# Substitutions in a nanobody against an ArnR1-like protein

The target is an ArnR1-like winged helix-turn-helix domain-containing protein from Sulfolobales.

Target sequence, possibly a single domain: MVKCSIEILNAILVAVYDATNGSLSAHVPLEAILRRFPGHLRGDVRRCVKELIKRGLLTLHPTRGSTTYQLTQRGLECATRLIKGEISSIEECY

Starting nanobody, numbered sequentially along the chain: EVQLVESGGGLVQPGGSLRLSCAASGFIPGYLSIAWFRQAPGKEREFVAESFLSGTLKYGASVVGRFTMSRDDSKNTVYLQMNSLRAEDTAVYYCAALVLLRNGPPKYYWGQGTLVTVSS

Modelled complex:
Amino acid sequence: MVKCSIEILNAILVAVYDATNGSLSAHVPLEAILRRFPGHLRGDVRRCVKELIKRGLLTLHPTRGSTTYQLTQRGLECATRLIKGEISSIEECY
Amino acid sequence: EVQLVESGGGLVQPGGSLRLSCAASGFIPGYLSIAWFRQAPGKEREFVAESFLSGTLKYGASVVGRFTMSRDDSKNTVYLQMNSLRAEDTAVYYCAALVLLRNGPPKYYWGQGTLVTVSS
Repeated sequence: MVKCSIEILNAILVAVYDATNGSLSAHVPLEAILRRFPGHLRGDVRRCVKELIKRGLLTLHPTRGSTTYQLTQRGLECATRLIKGEISSIEECY
Repeated sequence: EVQLVESGGGLVQPGGSLRLSCAASGFIPGYLSIAWFRQAPGKEREFVAESFLSGTLKYGASVVGRFTMSRDDSKNTVYLQMNSLRAEDTAVYYCAALVLLRNGPPKYYWGQGTLVTVSS
């Protein structure tokens, strides 16, 4: 079991915000998230996106033939505060 | 503006050891990690090691078990201890800071590099 660094978790949430343009109705495939990261981190990102779902900041959006990822309301609020500099970590979202 | 300065490179015999330092200066908002990369002449840049601010460490497959990364937060410095050096470790070693930008993907900011030569 490999732990997810808080820095990776923060970065994934911001990456999903960027990929969805901050929209709660938009959803993106995993590749759109992965391509935002250096190659050597993509395995970590693939593993750690699941932790953000567990924390209620992302949710799965099933589509025909694939699974996509979407911000929850809480995730959007958290990402916005991170981007504005009001908080420094998703740990501060609760 | 952030600046990264590598030091500690030099000539070493196979089987030897060397310790590189990377000193960071300036303000780094959104800092996530400091990493080491290397580039041998005519080859692509290769990931070596990374230390996240939280303390998580990550190593490239070619160096795991031989290289160890550490930090001294009071000096804003990271170190790369390289043991059991081989000719294939010959490269310019770069320190890089990974920074999360407000509206974009994370990006590395690079130092100037320090040369390590492993030769008889």

All structures and binding outcomes here are computed predictions, and none comes from an assay.

## Ser54 to Arg and Leu98 to Ala

According to the prediction, changing Ser54 to Arg and Leu98 to Ala makes the binder worse at holding the target. In CDR2, Ser54 hydrogen bonds to target Glu7 through both backbone and side chain, while Leu98 in CDR3 only grazes target Leu41. The mutant has no reliable pose, but arginine may be too long to replace serine's close bond. The starting design remains the parent.

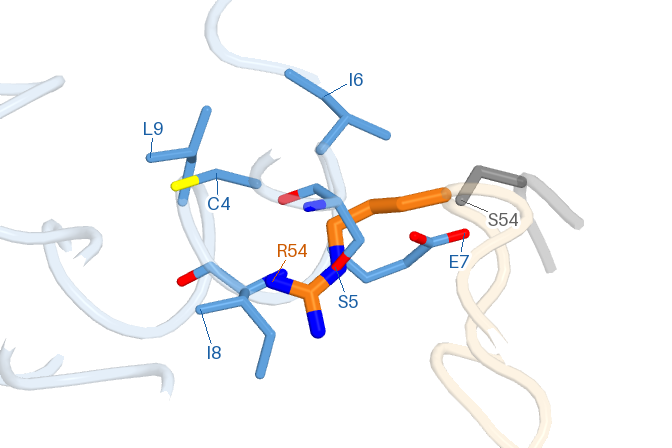
Ser54 to Arg near target Glu7, overlaid on the parent's pose, with old side chains gray, new ones orange and target residues blue. Throughout, dashed lines are the polar contacts of just the one model drawn; a bond that most other predictions lack is treated as absent in the text.

## Leu32 to Phe and Phe52 to Trp

The next mutant takes Leu32 to Phe and Phe52 to Trp, and predicted binding suffers. Leu32 in CDR1 rests on target Glu7, and Phe52 in CDR2 lies against target Glu7, Ile8 and Leu41. Enlarging both may crowd this shared surface, although the mutant's placement is too uncertain to tell.

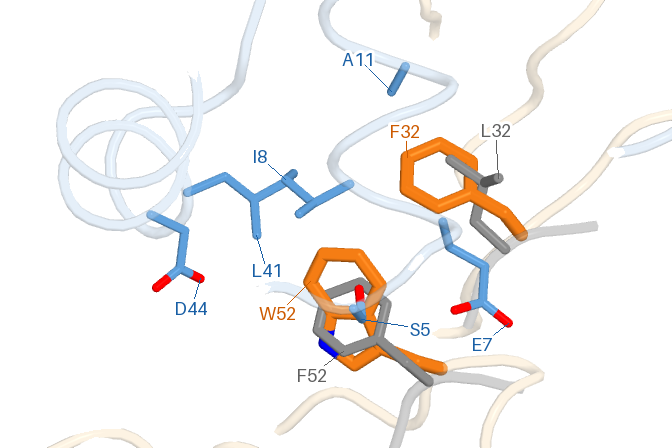
Phe52 to Trp and Leu32 to Phe beside target Glu7, Ile8 and Leu41.

## Leu53 to Ile and Leu100 to Phe

Leu53 to Ile, paired with Leu100 to Phe, seems to hurt binding in the model. The backbone of Leu53 bonds to target Glu7, and Leu100 in CDR3 touches the target helix at Ala11 and Val14. No dependable pose emerges. Isoleucine's branching might strain CDR2, or phenylalanine might be too bulky against the helix.

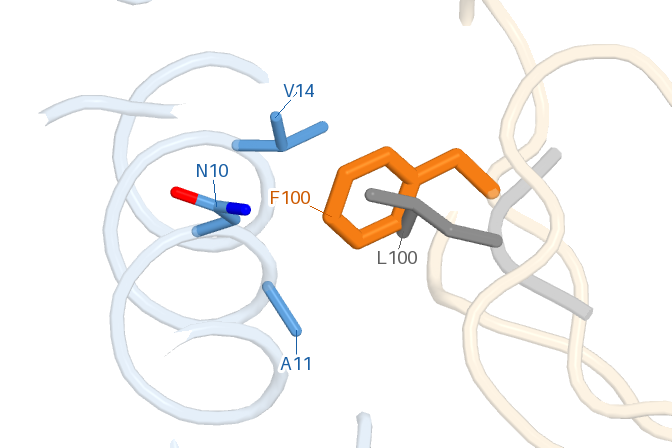
Leu100 to Phe near target Asn10, Ala11 and Val14.

## Phe52 to His and Tyr108 to Leu

Phe52 to His with Tyr108 to Leu is expected to diminish affinity. Tyr108 in CDR3 packs against target Pro38 and His40 and hydrogen bonds to the latter, which leucine's side chain cannot do. Histidine also brings polarity to the greasy patch at target Ile8 and Leu41. Either could be costly, and the model cannot place this mutant with confidence.

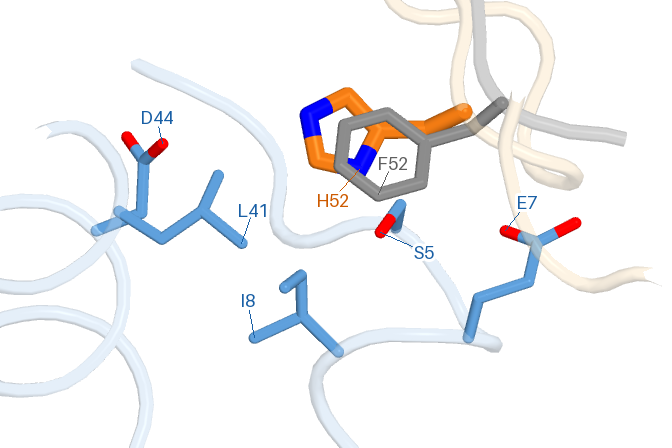
Phe52 to His near target Ile8 and Leu41, overlaid on the parent's pose.

## Pro105 to Ile and Pro106 to Leu

For Pro105 to Ile and Pro106 to Leu, the computed consequence is a large gain in binding. In CDR3, Ile105 gives up the steady contact that proline makes with target Arg36. Leu106 keeps target Phe37 and also reaches Pro38. Broader nonpolar packing on this target loop may explain the gain, as may freeing CDR3 from two rigid prolines. This mutant becomes the parent.

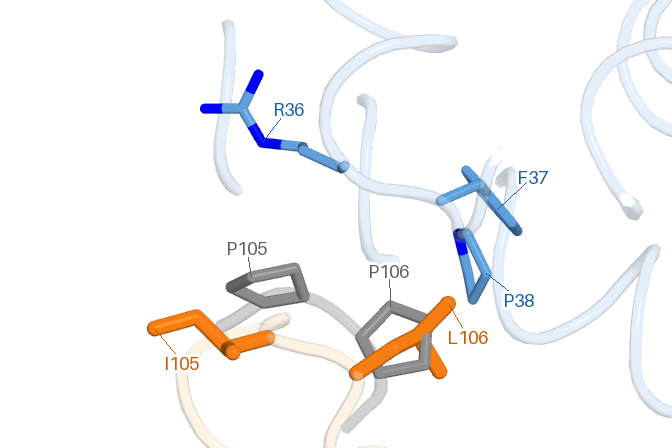
Pro106 to Leu and Pro105 to Ile beside target Arg36, Phe37 and Pro38.

## Phe52 to His and Thr56 to Gly

The prediction has Phe52 to His and Thr56 to Gly leaving the binder far worse at holding the target. Glycine removes the CDR2 side chain that rests on target Ser5, and no trustworthy pose results. Histidine at 52 has now appeared in two weaker mutants, suggesting that target Ile8 and Leu41 prefer a nonpolar ring.

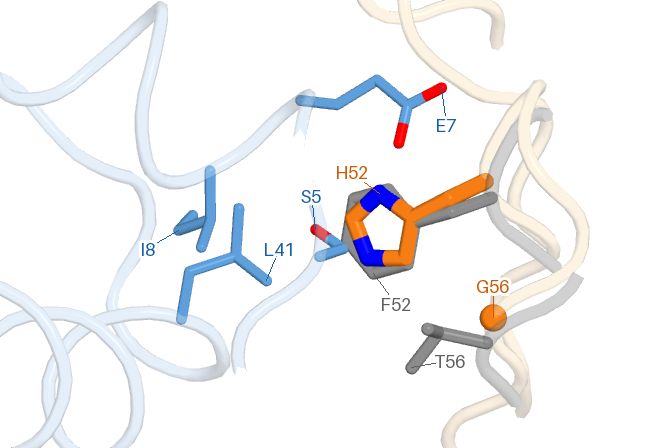
Phe52 to His and Thr56 to Gly near target Ser5, Ile8 and Leu41.

## Leu32 to Ile and Gly104 to Glu

Changing Leu32 to Ile and Gly104 to Glu impairs modelled binding. Ile32 still rests on target Glu7. In CDR3, Gly104 hardly reaches target Val14, whereas glutamate packs against Val14, Tyr17, Asp18 and Ile83. That puts its negative charge near Asp18, and repulsion may outweigh the added contact.

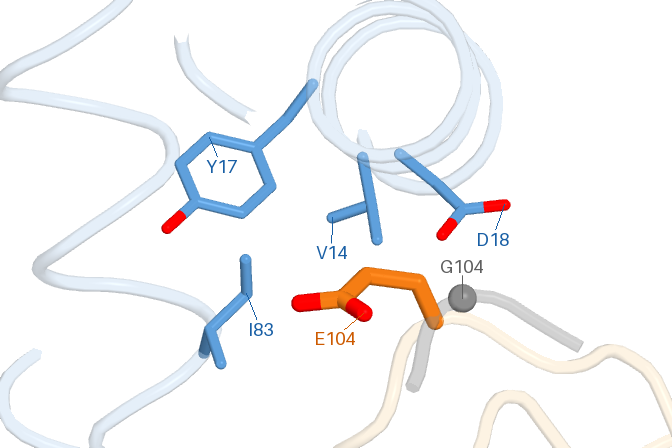
Gly104 to Glu among target Val14, Tyr17, Asp18 and Ile83.

## Thr56 to Gln and Leu106 to Tyr

Thr56 to Gln with Leu106 to Tyr seems to matter little for predicted binding. Gln56 adds hydrogen bonds to the target backbone at Lys3 and Ser5. Tyr106 keeps target Phe37, trades Pro38 for Ala11 and Arg36, and bonds to the backbone of both.

Other CDR3 residues gain contacts, but binder Lys58 slips off target Leu41 and binder Leu100 off target Val14. The gains and losses may cancel, and the parent is retained.

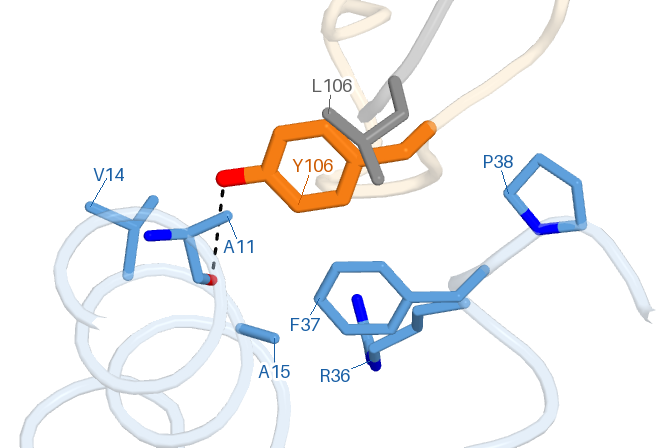
Leu106 to Tyr near target Ala11, Arg36 and Phe37.

## Phe52 to Tyr and Ser54 to Ile

Phe52 to Tyr and Ser54 to Ile are predicted to diminish affinity sharply. Tyrosine adds a hydroxyl to the ring facing target Ile8 and Leu41, and isoleucine removes the hydroxyl that bonds to target Glu7. Both changes plausibly mismatch their surroundings, though no reliable pose is available to check.

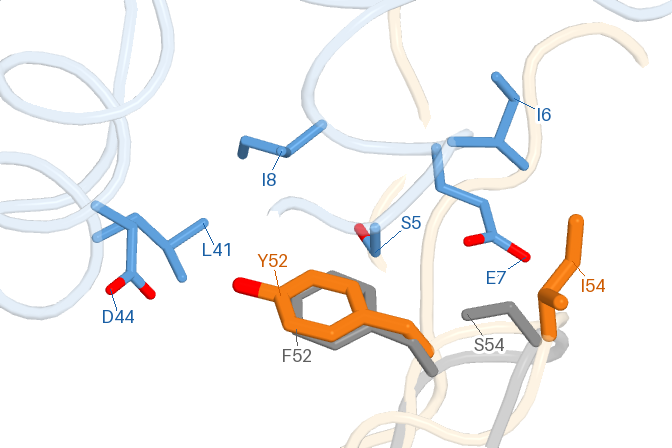
Phe52 to Tyr and Ser54 to Ile near target Glu7, Ile8 and Leu41.

## Leu53 to Ser and Arg102 to Phe

With Leu53 to Ser and Arg102 to Phe comes a large loss in computed binding. Ser53 keeps the backbone bond to target Glu7 and adds one from its side chain. Phe102 in CDR3 only brushes target Ile83, as arginine does in the parent, and binder Leu98 gains target Pro38. These contacts do not explain the loss.

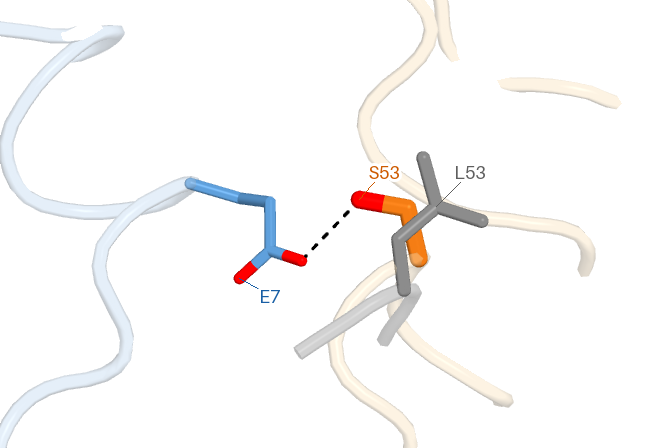
Leu53 to Ser beside target Glu7.

## Pro29 to Arg and Thr56 to Val

According to the model, Pro29 to Arg and Thr56 to Val make the binder better at holding the target. Pro29 in CDR1 has no lasting contact, but arginine reaches the target backbone at Leu82 and Ile83, where carbonyls near a helix end suit its hydrogen bond donors. Valine, shaped like threonine, still packs on target Ser5. Either could contribute, and both pass into the new parent.

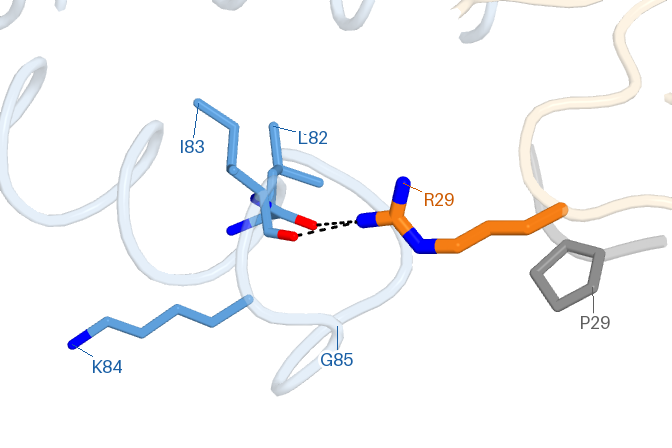
Pro29 to Arg near target Leu82, Ile83, Lys84 and Gly85.

## Leu100 to Ala and Ile105 to Pro

Changing Leu100 to Ala and Ile105 to Pro enhances predicted binding. Alanine gives up packing on target Ala11 and Val14, while the restored proline sits against target Arg36, which isoleucine only grazes. Binder Leu98 gains target Pro38, and binder Arg102 forms a salt bridge with target Asp18. Less bulk and more rigidity may let CDR3 settle differently. This mutant becomes the parent.

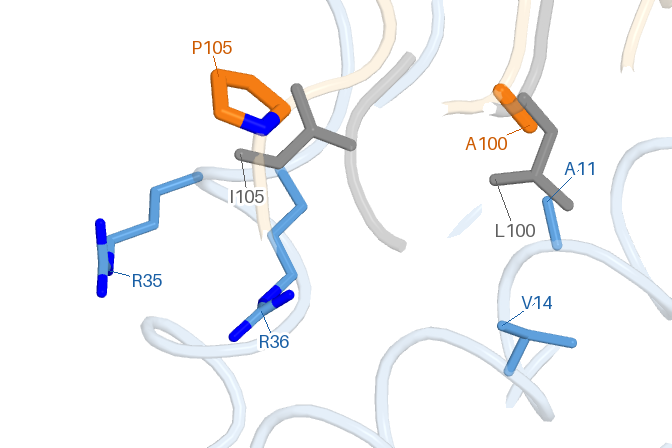
Ile105 to Pro and Leu100 to Ala near target Arg36, Ala11 and Val14.

## Glu50 to Tyr and Arg102 to Leu

Glu50 to Tyr with Arg102 to Leu seems to hurt modelled binding badly. Glu50 in CDR2 loses its hydrogen bond to target His40, and position 102 loses its salt bridge to target Asp18. The binder adopts a different pose, with Tyr50 on target Tyr17 and Ile83, and Leu102 on target Leu41. The lost polar pairs may help set its orientation.

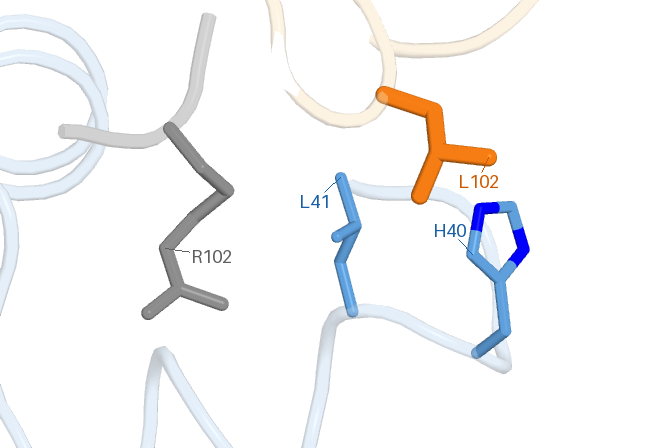
Arg102 to Leu near target His40 and Leu41, with the parent overlaid on the mutant's pose.

## Leu32 to Ala and Tyr108 to Gly

Leu32 to Ala and Tyr108 to Gly are expected to reduce affinity greatly. Alanine shortens the side chain resting on target Glu7, and glycine removes the ring and hydroxyl that engage target Pro38 and His40. The pose becomes uncertain, perhaps because two separate supports are withdrawn together.

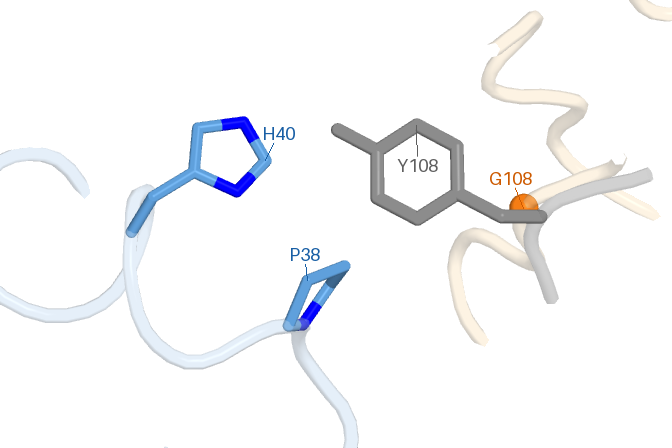
Tyr108 to Gly beside target Pro38 and His40.

## Leu98 to Arg and Tyr108 to Lys

The predicted result of Leu98 to Arg and Tyr108 to Lys is a large loss in binding. Both parent residues pack on target Pro38, and Tyr108 also holds target His40. Flexible, positively charged side chains are probably poor partners for these rings, although the mutant cannot be reliably placed.

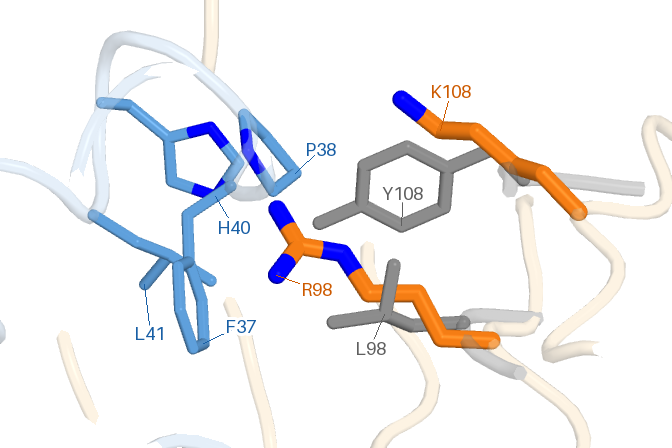
Tyr108 to Lys and Leu98 to Arg near target Pro38 and His40, overlaid on the parent's pose.

## Ser54 to His and Lys58 to Asn

In the prediction, Ser54 to His and Lys58 to Asn make the binder much worse at holding the target. Lys58 in CDR2 lies along target His40 and Leu41 and forms a salt bridge with Asp44. Asparagine lacks that reach and charge, and histidine may be too large for serine's place at target Glu7. No dependable pose separates these possibilities.

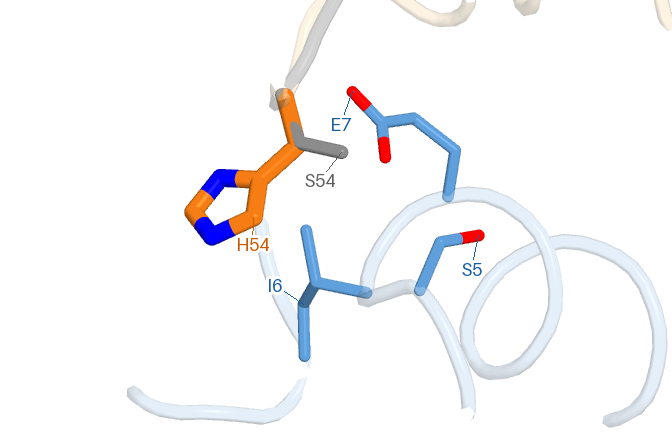
Ser54 to His near target Ser5, Ile6 and Glu7.

## Leu98 to Arg and Asn103 to Ser

Changing Leu98 to Arg and Asn103 to Ser severely impairs computed binding. Asn103 in CDR3 packs on target Asp18 and bonds to it through its own backbone, a bond serine could in principle keep. The pose is unresolved, but a second steep loss with Arg98 suggests that charge is unwelcome beside target Pro38.

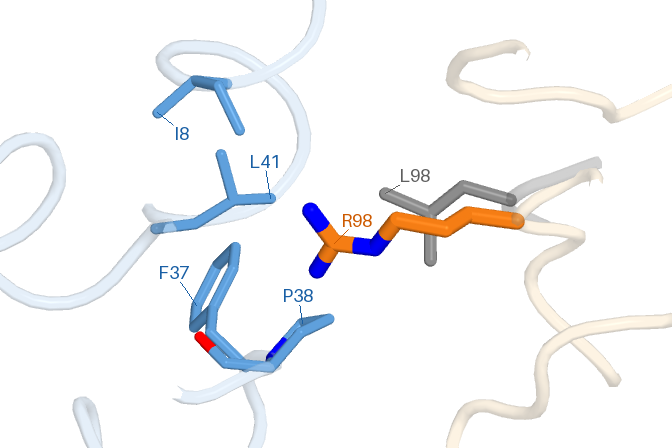
Leu98 to Arg near target Phe37, Pro38 and Leu41, overlaid on the parent's pose.

## Leu32 to Asn and Gly104 to Thr

Leu32 to Asn with Gly104 to Thr seems to hurt predicted binding. Asn32 still packs on target Glu7, and Thr104, like glycine, scarcely touches target Arg36. The contacts offer no explanation, though CDR3 may depend on glycine's backbone freedom. The parent stays.

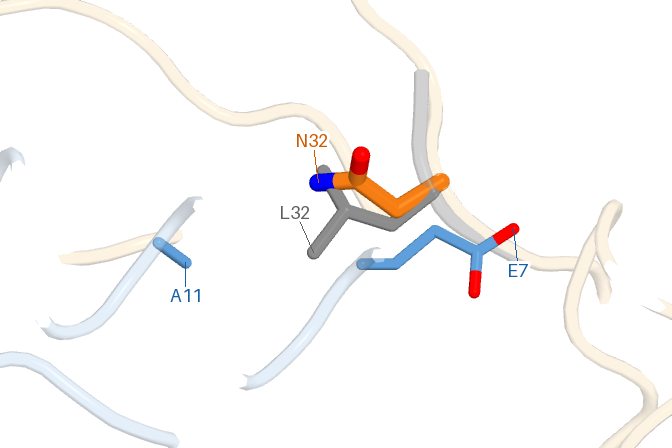
Leu32 to Asn near target Glu7 and Ala11.

## The final design

The best design overall has this sequence: EVQLVESGGGLVQPGGSLRLSCAASGFIRGYLSIAWFRQAPGKEREFVAESFLSGVLKYGASVVGRFTMSRDDSKNTVYLQMNSLRAEDTAVYYCAALVALRNGPLKYYWGQGTLVTVSS

It carries Pro29 to Arg, Thr56 to Val, Leu100 to Ala and Pro106 to Leu. It is predicted to bind far better than the starting nanobody, with a confidently modelled interface. Leu106 now forms a backbone-to-backbone hydrogen bond with target Arg36, while Arg29 is no longer among the steady contacts.

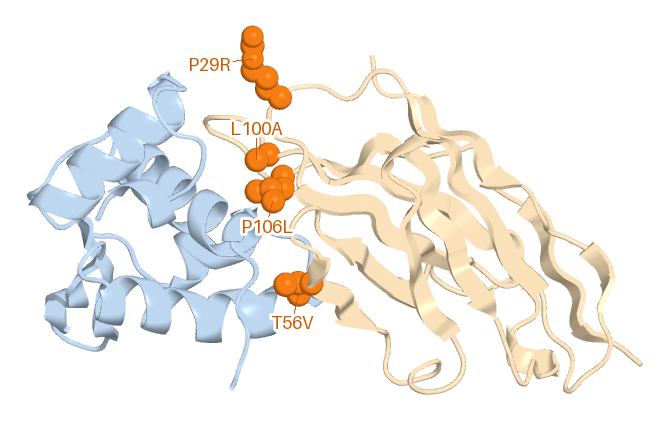
The final complex, with the target pale blue, the binder pale orange and side chains that differ from the start as orange spheres.

## What this target wants from a binder

Because the substitutions come in pairs, preferences at single positions are inferences. Around target Glu7, Ile8 and Leu41, the predictions favor leucine at binder position 32, phenylalanine at 52 and a small hydrogen bond donor at 54. Target His40 is held by binder Glu50 and Tyr108, with framework Phe37 and Phe47 packed against it. Target Asp44 and Asp18 suit long, positive side chains, supplied by binder Lys58 and Arg102.

Along target Arg36, Phe37 and Pro38, the predictions favor nonpolar packing from binder Leu98, Pro105 and Leu106, though tyrosine appears tolerated at 106. Alanine suffices at binder position 100, and valine suits 56.

They argue against larger side chains at binder position 54, polar rings at 52, arginine at 98, negative charge near target Asp18, and replacing binder Arg102 or Tyr108. Added contacts alone do not ensure better predicted binding, particularly when they bring like charges together or displace existing packing.